# Substitutions in a minibinder against a DUF4123 domain-containing protein

The target, a DUF4123 domain-containing protein from Pseudomonadota (possibly one domain of it): MNWREHLRTRLQDIRPESVCALDAAAAQLAGDVLPGTPVRPPDPLPDSPCALALGIDALNGLDAAQAEHLISRTRLYLAPRILLAVPSGCVLDEATFRALGFSLSATDAAAGLRIHYYDLDTYKTVPDWLNARFWANPERWEP

The starting design, a 65-residue minibinder with three helices: SEEEYERLAKRYVIEDISFLIRQTFEDPGTVKNGIKAIKKMSLDELEELFKIYLYGFWKLWDEAN

Here is the predicted structure of the unmutated complex.
């Protein structure tokens, strides 16, 4: 499996309205595959999230705390969908990516990369009593 | 194992929701009560809450800016 062609296909299938490119290689690929689609850097934080965050080299050289921070910041501020290239030498193992809500999209053994995908919309629906209105009313938080 | 997965997944999602609570509320007592409440929830409830709370957080953020 070629990781670049896989990402190209996923980007074309998803057709995001905007992309937050976590690194320069991601910006280049998004620009090539999605001409006319806004591509933004992760800093400064945008006024609203992008439709998708893309990372190709973003995890390279990071320790575990840095990698977890990058993923959390992306999930919280940047996008509800994430395509992330994970090198075979990444300090976070596959069980950790699963625990962070990612699923394996593709493996490119020759390049030493795994492509992981996160989609906030695939989380289970919540009961009505757990909705955002409940959490906007702190007086209702008593067990 | 599935037990280890559940423990790790709960840890990560509780950390993220706790962060969102701290960004949403200024009152320390309110924050403390919110964090106490989520620690009693199952993984399924936490994952669903994260989805709803995050979309609500983004909506409130957008309206404030």
């Amino acid at each position: 499996m070629n990781w670049r062609e896989h990402l190209r296909t996923r980007l074309q299938d998803i057709r995001p309205e905007s992309v937050c490119a976590l690194d320069a290689a991601a910006a280049q690929l998004a620009g090539d595959v999605l001409p006319g689609t806004p591509v933004r850097p992760p800093d400064p934080l945008p006024d609203s999230p992008c439709a998708l965050a893309l990372g190709i080299d973003a995890l390279n050289g990071l320790d575990a705390a840095q990698a977890e921070h990058l993923i959390s910041r992306t999930r919280l501020y940047l996008a509800p969908r994430i395509l992330l290239a994970v090198p075979s030498g990444c300090v976070l193992d596959e069980a950790t990516f699963r625990a962070l809500g990612f699923s394996l999209s593709a493996t490119d053994a020759a390049a030493g990369l795994r492509i992981h995908y996160y989609d906030l919309d695939t989380y289970k629906t919540v009961p009505d009593w757990l909705n955002a209105r409940f959490w906007a009313n702190p007086e209702r938080w008593e067990p | 194992s599935e037990e280890e997965y559940e423990r790790l997944a709960k840890r990560y999602v509780i950390e993220d929701i706790s962060f969102l609570i701290r960004q949403t509320f200024e009152d320390p007592g309110t924050v403390k009560n919110g964090i106490k409440a989520i620690k009693k929830m199952s993984l399924d409830e936490l994952e669903e809450l994260f989805k709803i709370y995050l979309y609500g957080f983004w909506k409130l953020w957008d309206e404030a800016n």

The site combines target helices and loops. The helices offer a largely hydrophobic surface, including Leu76, Tyr77, Ala99 and Leu120, bordered by the charges of Glu68, Arg75 and Arg98. Loops contribute Asp47, Pro49, Tyr123 and Lys124, while Trp135 and Trp141 lie toward the target's C-terminus.

All structures and binding effects described here are computed, so however reasonable they seem, none is a measurement. Each candidate is made from, and compared with, the reference: the best design so far, initially the starting design.

## Candidate 1: Asp16→Gln

Asp16, in the binder's first helix, forms a salt bridge with target Arg75, hydrogen-bonds to Ser72 and rests against Leu76. What happens with a neutral amide here?

Result: The candidate is predicted to bind worse, and the reference stays. No reliable binding arrangement emerges, but losing the charge that pairs with Arg75 is a plausible cause, as is the longer side chain.

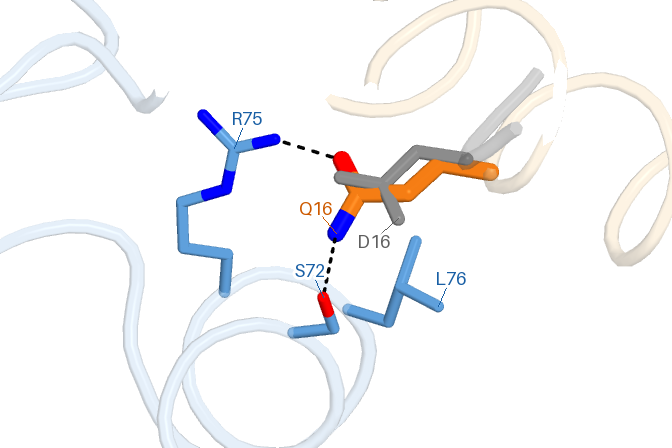
Asp16→Gln beside target Ser72, Arg75 and Leu76, with the old side chain gray, the new one orange and target residues blue. Throughout, dashed lines are the polar contacts of just the one model drawn; the text follows the consensus of the predictions, so the two can differ.

## Candidate 2: Trp58→Gln

In the binder's third helix, Trp58 nestles among target Pro49, Leu76, Ala79, Pro80 and Leu120 and hydrogen-bonds to the Leu76 backbone. How does glutamine compare?

Result: This substitution is expected to reduce affinity and is dropped. The binder's placement becomes uncertain. Glutamine can donate a hydrogen bond, but probably cannot replace the broad nonpolar face of the indole ring.

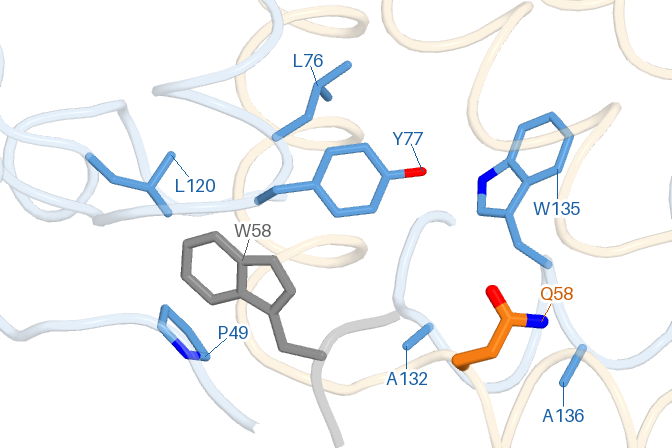
Trp58→Gln, overlaid on the reference pose, near target Pro49, Leu76, Tyr77 and Leu120.

## Candidate 3: Asp16→Phe

Binder Asp16 touches hydrophobic Leu76 on the target as well as polar Ser72 and Arg75. What does an aromatic ring do in this mixed setting?

Result: Predicted binding is far worse, so aspartate stays. The complex cannot be modelled with confidence. Phenylalanine can form neither the salt bridge nor the hydrogen bond, and its bulk may also crowd the polar partners.

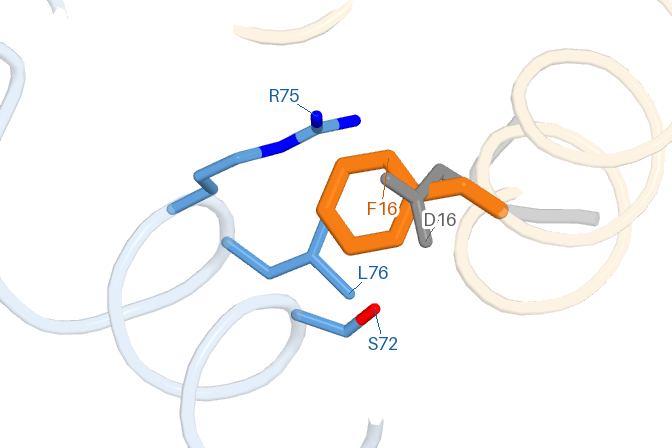
Asp16→Phe, overlaid on the reference pose, with target Ser72, Arg75 and Leu76.

## Candidate 4: Tyr5→Arg

Tyr5, early in the binder's first helix, lies against target Arg98 and Ala99. How does arginine fare in its place?

Result: The candidate is predicted to bind worse and is set aside. Its contacts are uncertain, but trading a flat ring for a flexible, positive side chain probably sacrifices packing and may repel Arg98.

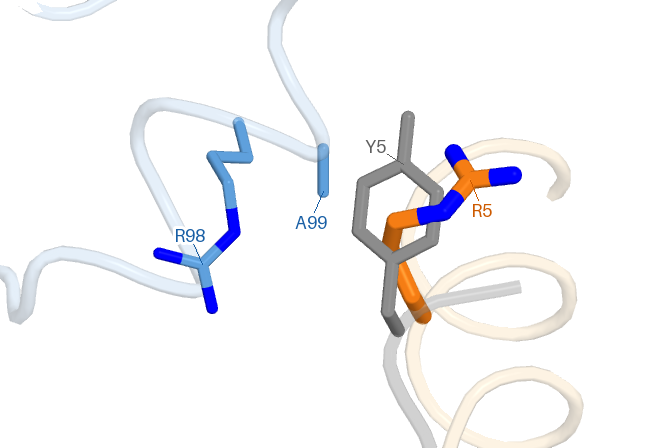
Tyr5→Arg beside target Arg98 and Ala99.

## Candidate 5: Lys51→Asp

Lys51, in the binder's third helix, contacts target Leu120, Asp121 and Tyr123 and hydrogen-bonds to the backbone of Asp121 and Tyr123. What follows from reversing its charge?

Result: The substitution is expected to reduce affinity sharply, and lysine is kept. No dependable pose is found. Aspartate lacks lysine's reach, cannot donate side-chain hydrogen bonds to backbone carbonyls and may repel Asp121, any of which could contribute.

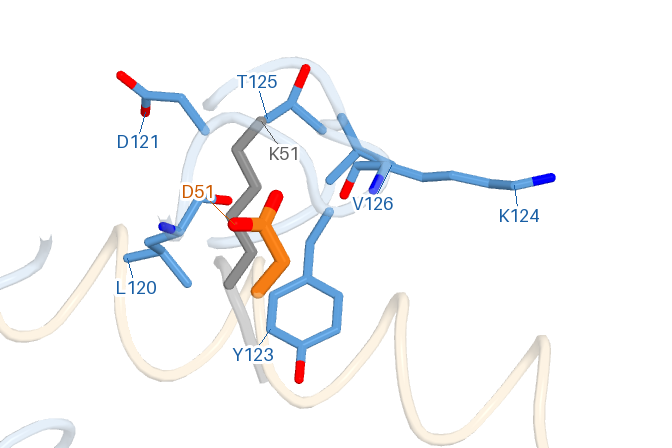
Lys51→Asp with target Leu120, Asp121 and Tyr123 through Val126.

## Candidate 6: Leu8→Tyr

Leu8, on the binder's first helix, meets the small side chain of target Ala99. What is the effect of a larger, aromatic residue?

Result: Tyrosine is predicted to make the design bind worse, leaving the reference unchanged. The model does not settle on a trustworthy interface. Alanine lets helices approach closely, so there may be too little room for a rigid ring.

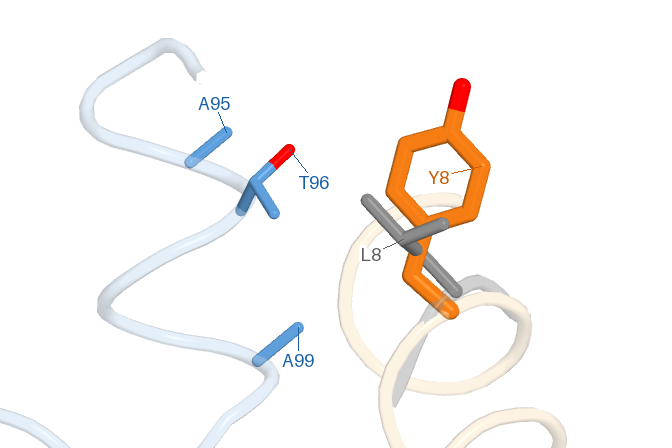
Leu8→Tyr near target Ala95, Thr96 and Ala99.

## Candidate 7: Asp16→Glu

Binder Asp16 directs its carboxylate at target Ser72 and Arg75. What if the charge stays and the side chain grows by one methylene group?

Result: Even this conservative substitution is expected to reduce affinity, and it is not kept. The bound geometry is again unclear. Together with glutamine and phenylalanine, glutamate suggests that charge alone is insufficient and that aspartate's short reach matters.

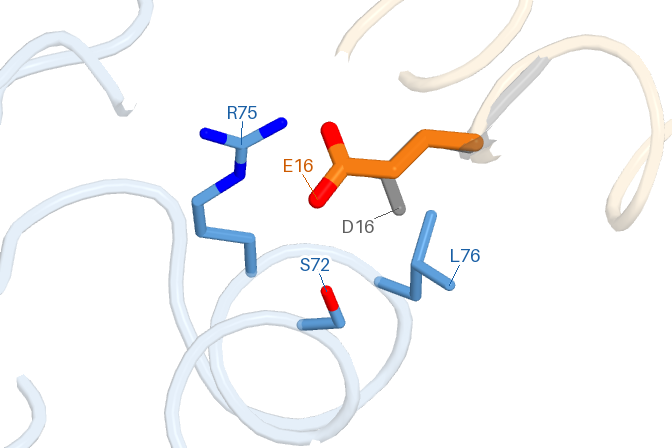
Asp16→Glu, overlaid on the reference pose, beside target Ser72, Arg75 and Leu76.

## Candidate 8: Leu54→Val

Leu54, in the binder's third helix, sits against target Leu76 and Leu120. How does a shorter hydrophobic residue perform?

Result: Predicted binding is about the same, and leucine remains. Val54 keeps the Leu120 contact but no longer reaches Leu76. Binder Phe19 also loses target Leu76, and binder Thr30 loses target Trp141. The remaining hydrophobic packing apparently suffices.

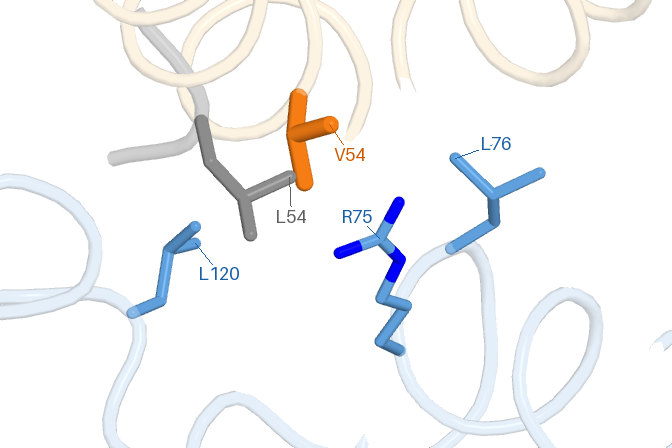
Leu54→Val with target Arg75, Leu76 and Leu120.

## Candidate 9: Leu20→Ala

From the first helix, binder Leu20 also leans on target Leu76. What happens when it is trimmed to a methyl group?

Result: The candidate is predicted to bind worse and is not carried forward. Its position on the target is poorly defined. Alanine probably leaves a gap in the hydrophobic cover over Leu76.

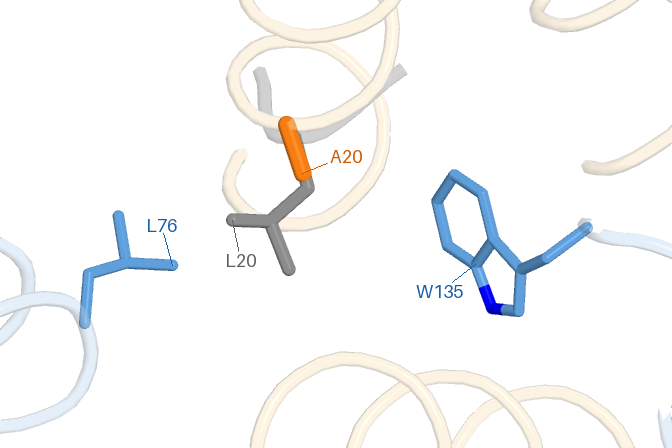
Leu20→Ala near target Leu76 and Trp135.

## Candidate 10: Thr24→Ile

Thr24, at the end of the binder's first helix, has no consistent contact with the target. What does isoleucine, similarly branched but larger and nonpolar, do here?

Result: This candidate is predicted to bind far better and becomes the reference. Ile24 settles against target Trp135. Elsewhere, binder Met41 and Leu49 gain contact with target Trp141 as binder Phe25 and Thr30 lose it, and binder Trp61 reaches target Pro46. Burying nonpolar surface against Trp135 is a likely reason, though the rearranged packing may contribute.

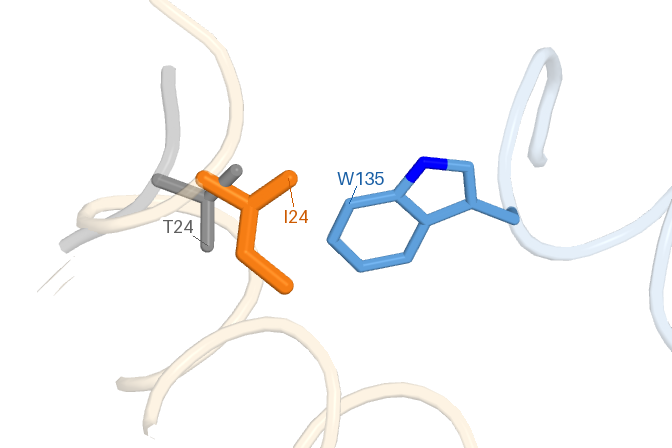
Thr24→Ile beside target Trp135.

## Candidate 11: Val13→Leu

In the reference, which now carries Ile24, first-helix Val13 makes no lasting target contact. How does leucine compare?

Result: The substitution is expected to enhance affinity and joins the reference. Leu13 only grazes target Arg75 and Tyr123. Binder Glu47 gains a hydrogen bond to the backbone of target Lys124, while binder Met41 loses target Trp141. Such light direct contact hardly explains the gain; leucine's greater preference for helices may help.

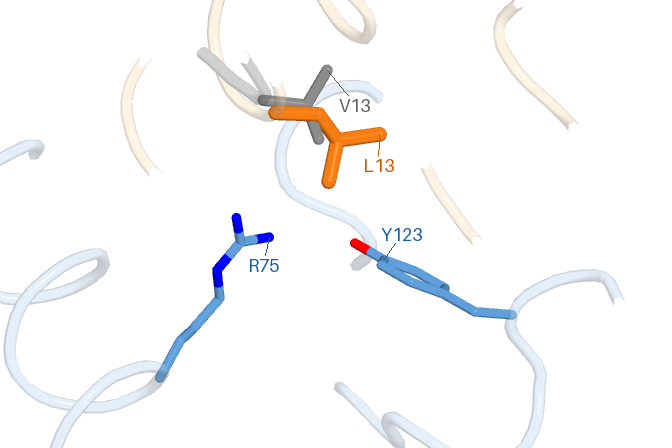
Val13→Leu near target Arg75 and Tyr123.

## Candidate 12: Trp61→Arg

Late in the binder's third helix, Trp61 now lies against target Asp47, Ser48 and Tyr77. What does a flexible, positive side chain change?

Result: The candidate is predicted to bind better, so Arg61 is carried forward with Leu13 and Ile24. It retains the Tyr77 contact and hydrogen-bonds to the backbone of target Pro46. Arginine may suit this polar loop, near acidic Asp47, although no salt bridge is seen.

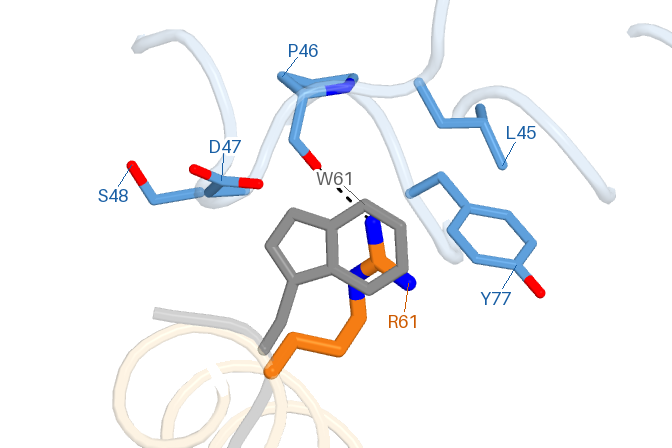
Trp61→Arg with target Leu45 through Ser48 and Tyr77.

## Candidate 13: Glu2→Gln

Glu2, at the binder's N-terminal end, forms a salt bridge with target Arg98. What comes of removing its charge?

Result: Expected affinity hardly changes, and the reference stands. Gln2 merely brushes Arg98. A salt bridge at the rim may be worth little because water competes for both charges.

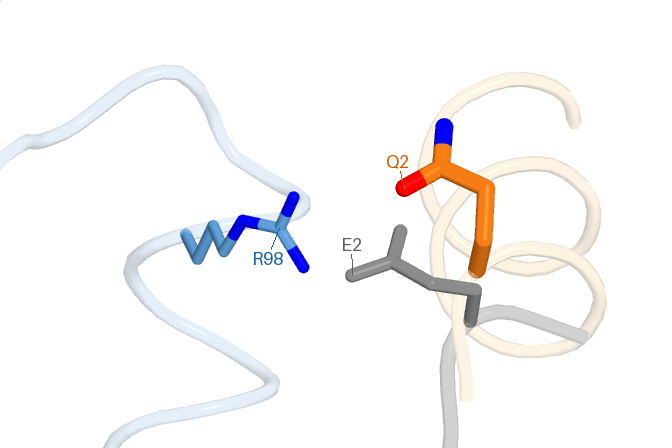
Glu2→Gln beside target Arg98.

## Candidate 14: Asp44→Gly

Asp44, near the start of the binder's third helix, rests against target Lys124. What happens without its side chain?

Result: The candidate is predicted to bind about as well as the reference, which is retained. Gly44 has only marginal contact with Lys124, suggesting that the original contact adds little.

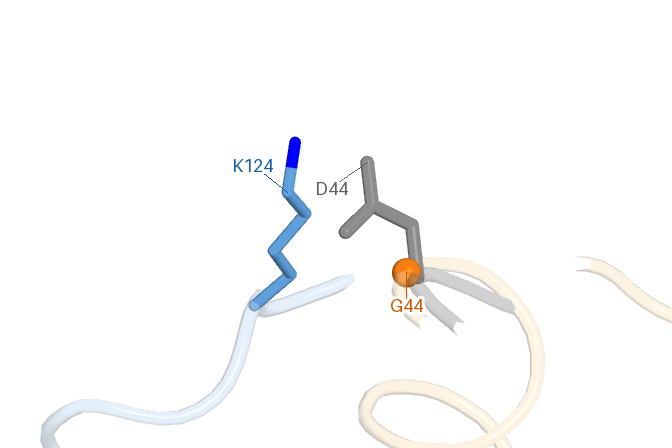
Asp44→Gly beside target Lys124.

## Candidate 15: Ala37→Ile

Ala37, in the binder's second helix, touches target Trp141. What does extra hydrophobic bulk do here?

Result: Predicted affinity stays roughly level, and alanine is kept. Ile37 contacts the same tryptophan and finds no new partner, so its added carbons may bury little more of the target.

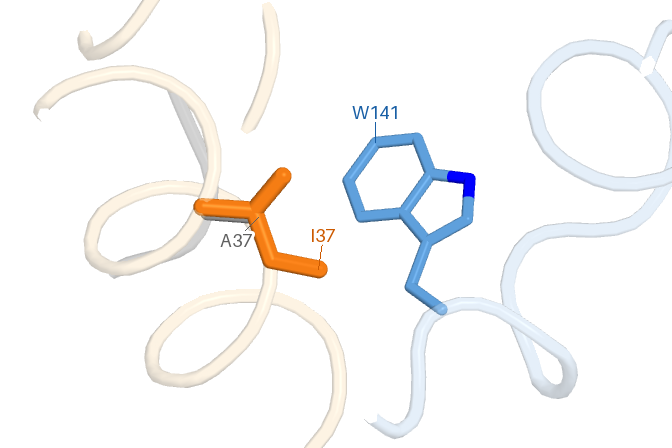
Ala37→Ile beside target Trp141.

## Candidate 16: Asn33→Tyr

Asn33, also in the binder's second helix, just skims target Trp141 and Glu142. How does tyrosine, with its longer reach, fare?

Result: No clear change in binding is predicted, and asparagine stays. Tyr33 lies against target Glu139 and hydrogen-bonds to its backbone. The cost of displacing water may offset these new contacts.

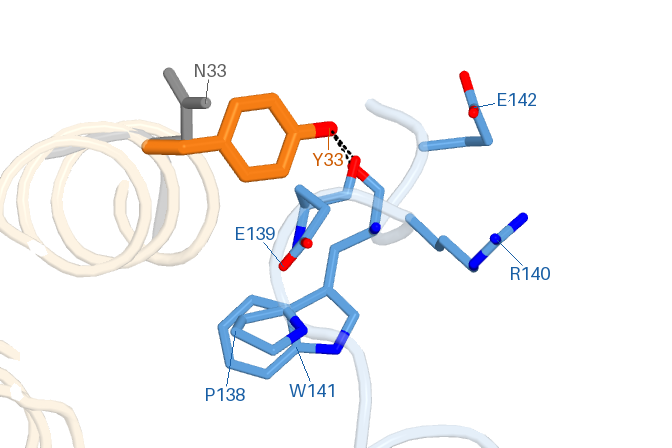
Asn33→Tyr with target Pro138 through Glu142.

## Candidate 17: Asp62→His

Near the end of the binder's third helix, Asp62 lightly touches target Asp47 and Ser48. What is the effect of histidine?

Result: Affinity is expected to be similar, so the reference holds. His62 hydrogen-bonds to Ser48, perhaps simply replacing a bond that the serine would make with water.

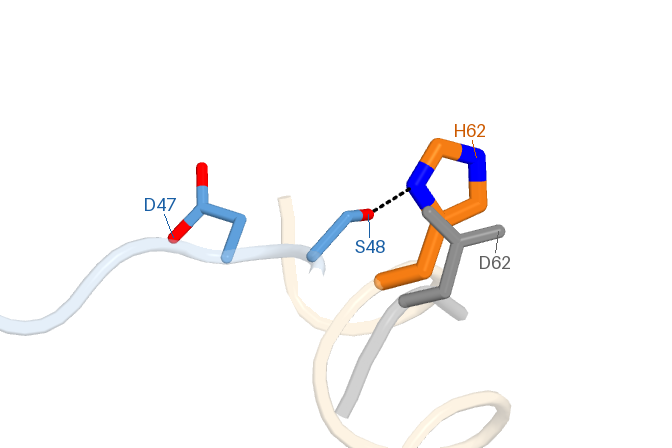
Asp62→His near target Asp47 and Ser48.

## Candidate 18: Asn33→Asp

Binder Asn33 sits at the fringe of target Trp141 and Glu142. What if it keeps its size but takes a negative charge?

Result: Predicted binding is essentially unchanged, and the substitution is not adopted. Asp33 retains only a faint contact with Trp141. As with tyrosine, the position seems too peripheral to matter much.

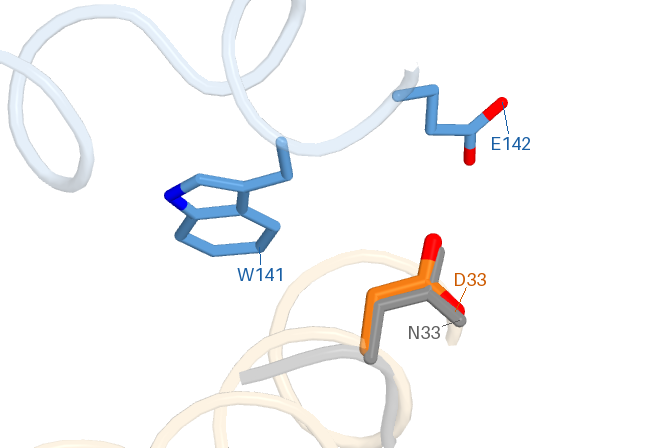
Asn33→Asp near target Trp141 and Glu142.

## Candidate 19: Gly56→Val

Gly56, within the binder's third helix, makes glancing contact with target Trp135. What does adding a branched side chain do?

Result: The candidate is predicted to bind about equally well, and glycine remains. Val56 has no persistent target contact, binder Ile24 loses target Trp135, and binder Tyr53 loses target Trp141. The contacts do not explain why these losses are tolerated, which cautions against crediting the Ile24 gain to Trp135 contact alone.

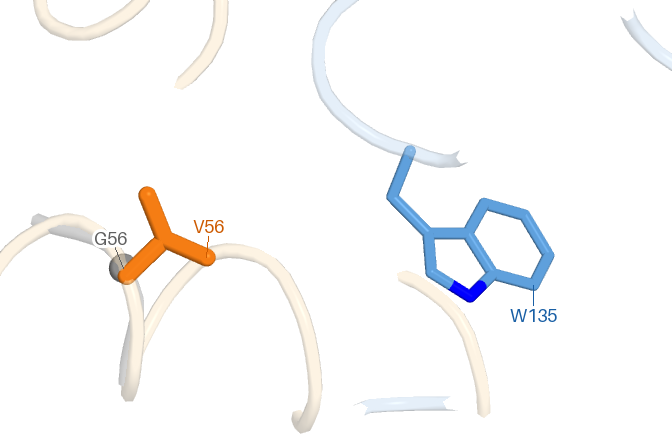
Gly56→Val near target Trp135.

## The final design: Val13→Leu/Thr24→Ile/Trp61→Arg

Candidate 12 is the best overall and is predicted to bind far better than the starting design, with a confidently modelled interface.

Its sequence: SEEEYERLAKRYLIEDISFLIRQIFEDPGTVKNGIKAIKKMSLDELEELFKIYLYGFWKLRDEAN

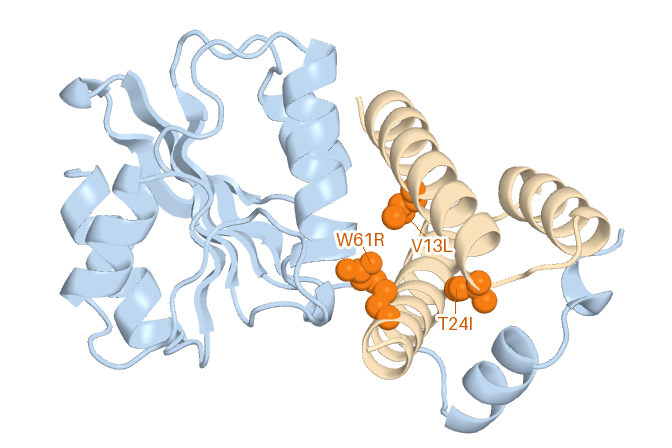
The whole final complex, with the target pale blue, the binder pale orange, and binder Leu13, Ile24 and Arg61 as orange spheres.

## What this target wants from a binder

The predictions favor a hydrophobic center in which binder Phe19, Leu20, Phe50 and Leu54 surround target Leu76, with binder Trp58 against target Pro49, Ala79 and Pro80. Beside it, they favor specific polar partners: a short acid at binder position 16 for target Ser72 and Arg75, and lysine at 51 for the backbone of target Tyr123. Binder Tyr5 and Leu8 cover target Ala99, with binder Tyr12 alongside, hydrogen-bonding to target Glu68.

The largest predicted gain comes from nonpolar isoleucine at binder position 24, near target Trp135. Leucine at 13 and arginine at 61, which reaches the target's Pro46 loop, each add to it.

In the binder, the predictions argue against lengthening Asp16, making position 51 acidic, shrinking Leu20 or Trp58, and placing arginine at 5 or tyrosine at 8. The substitutions tried at binder positions 2, 33, 37, 44, 54, 56 and 62 leave expected affinity about the same, even where they add a hydrogen bond.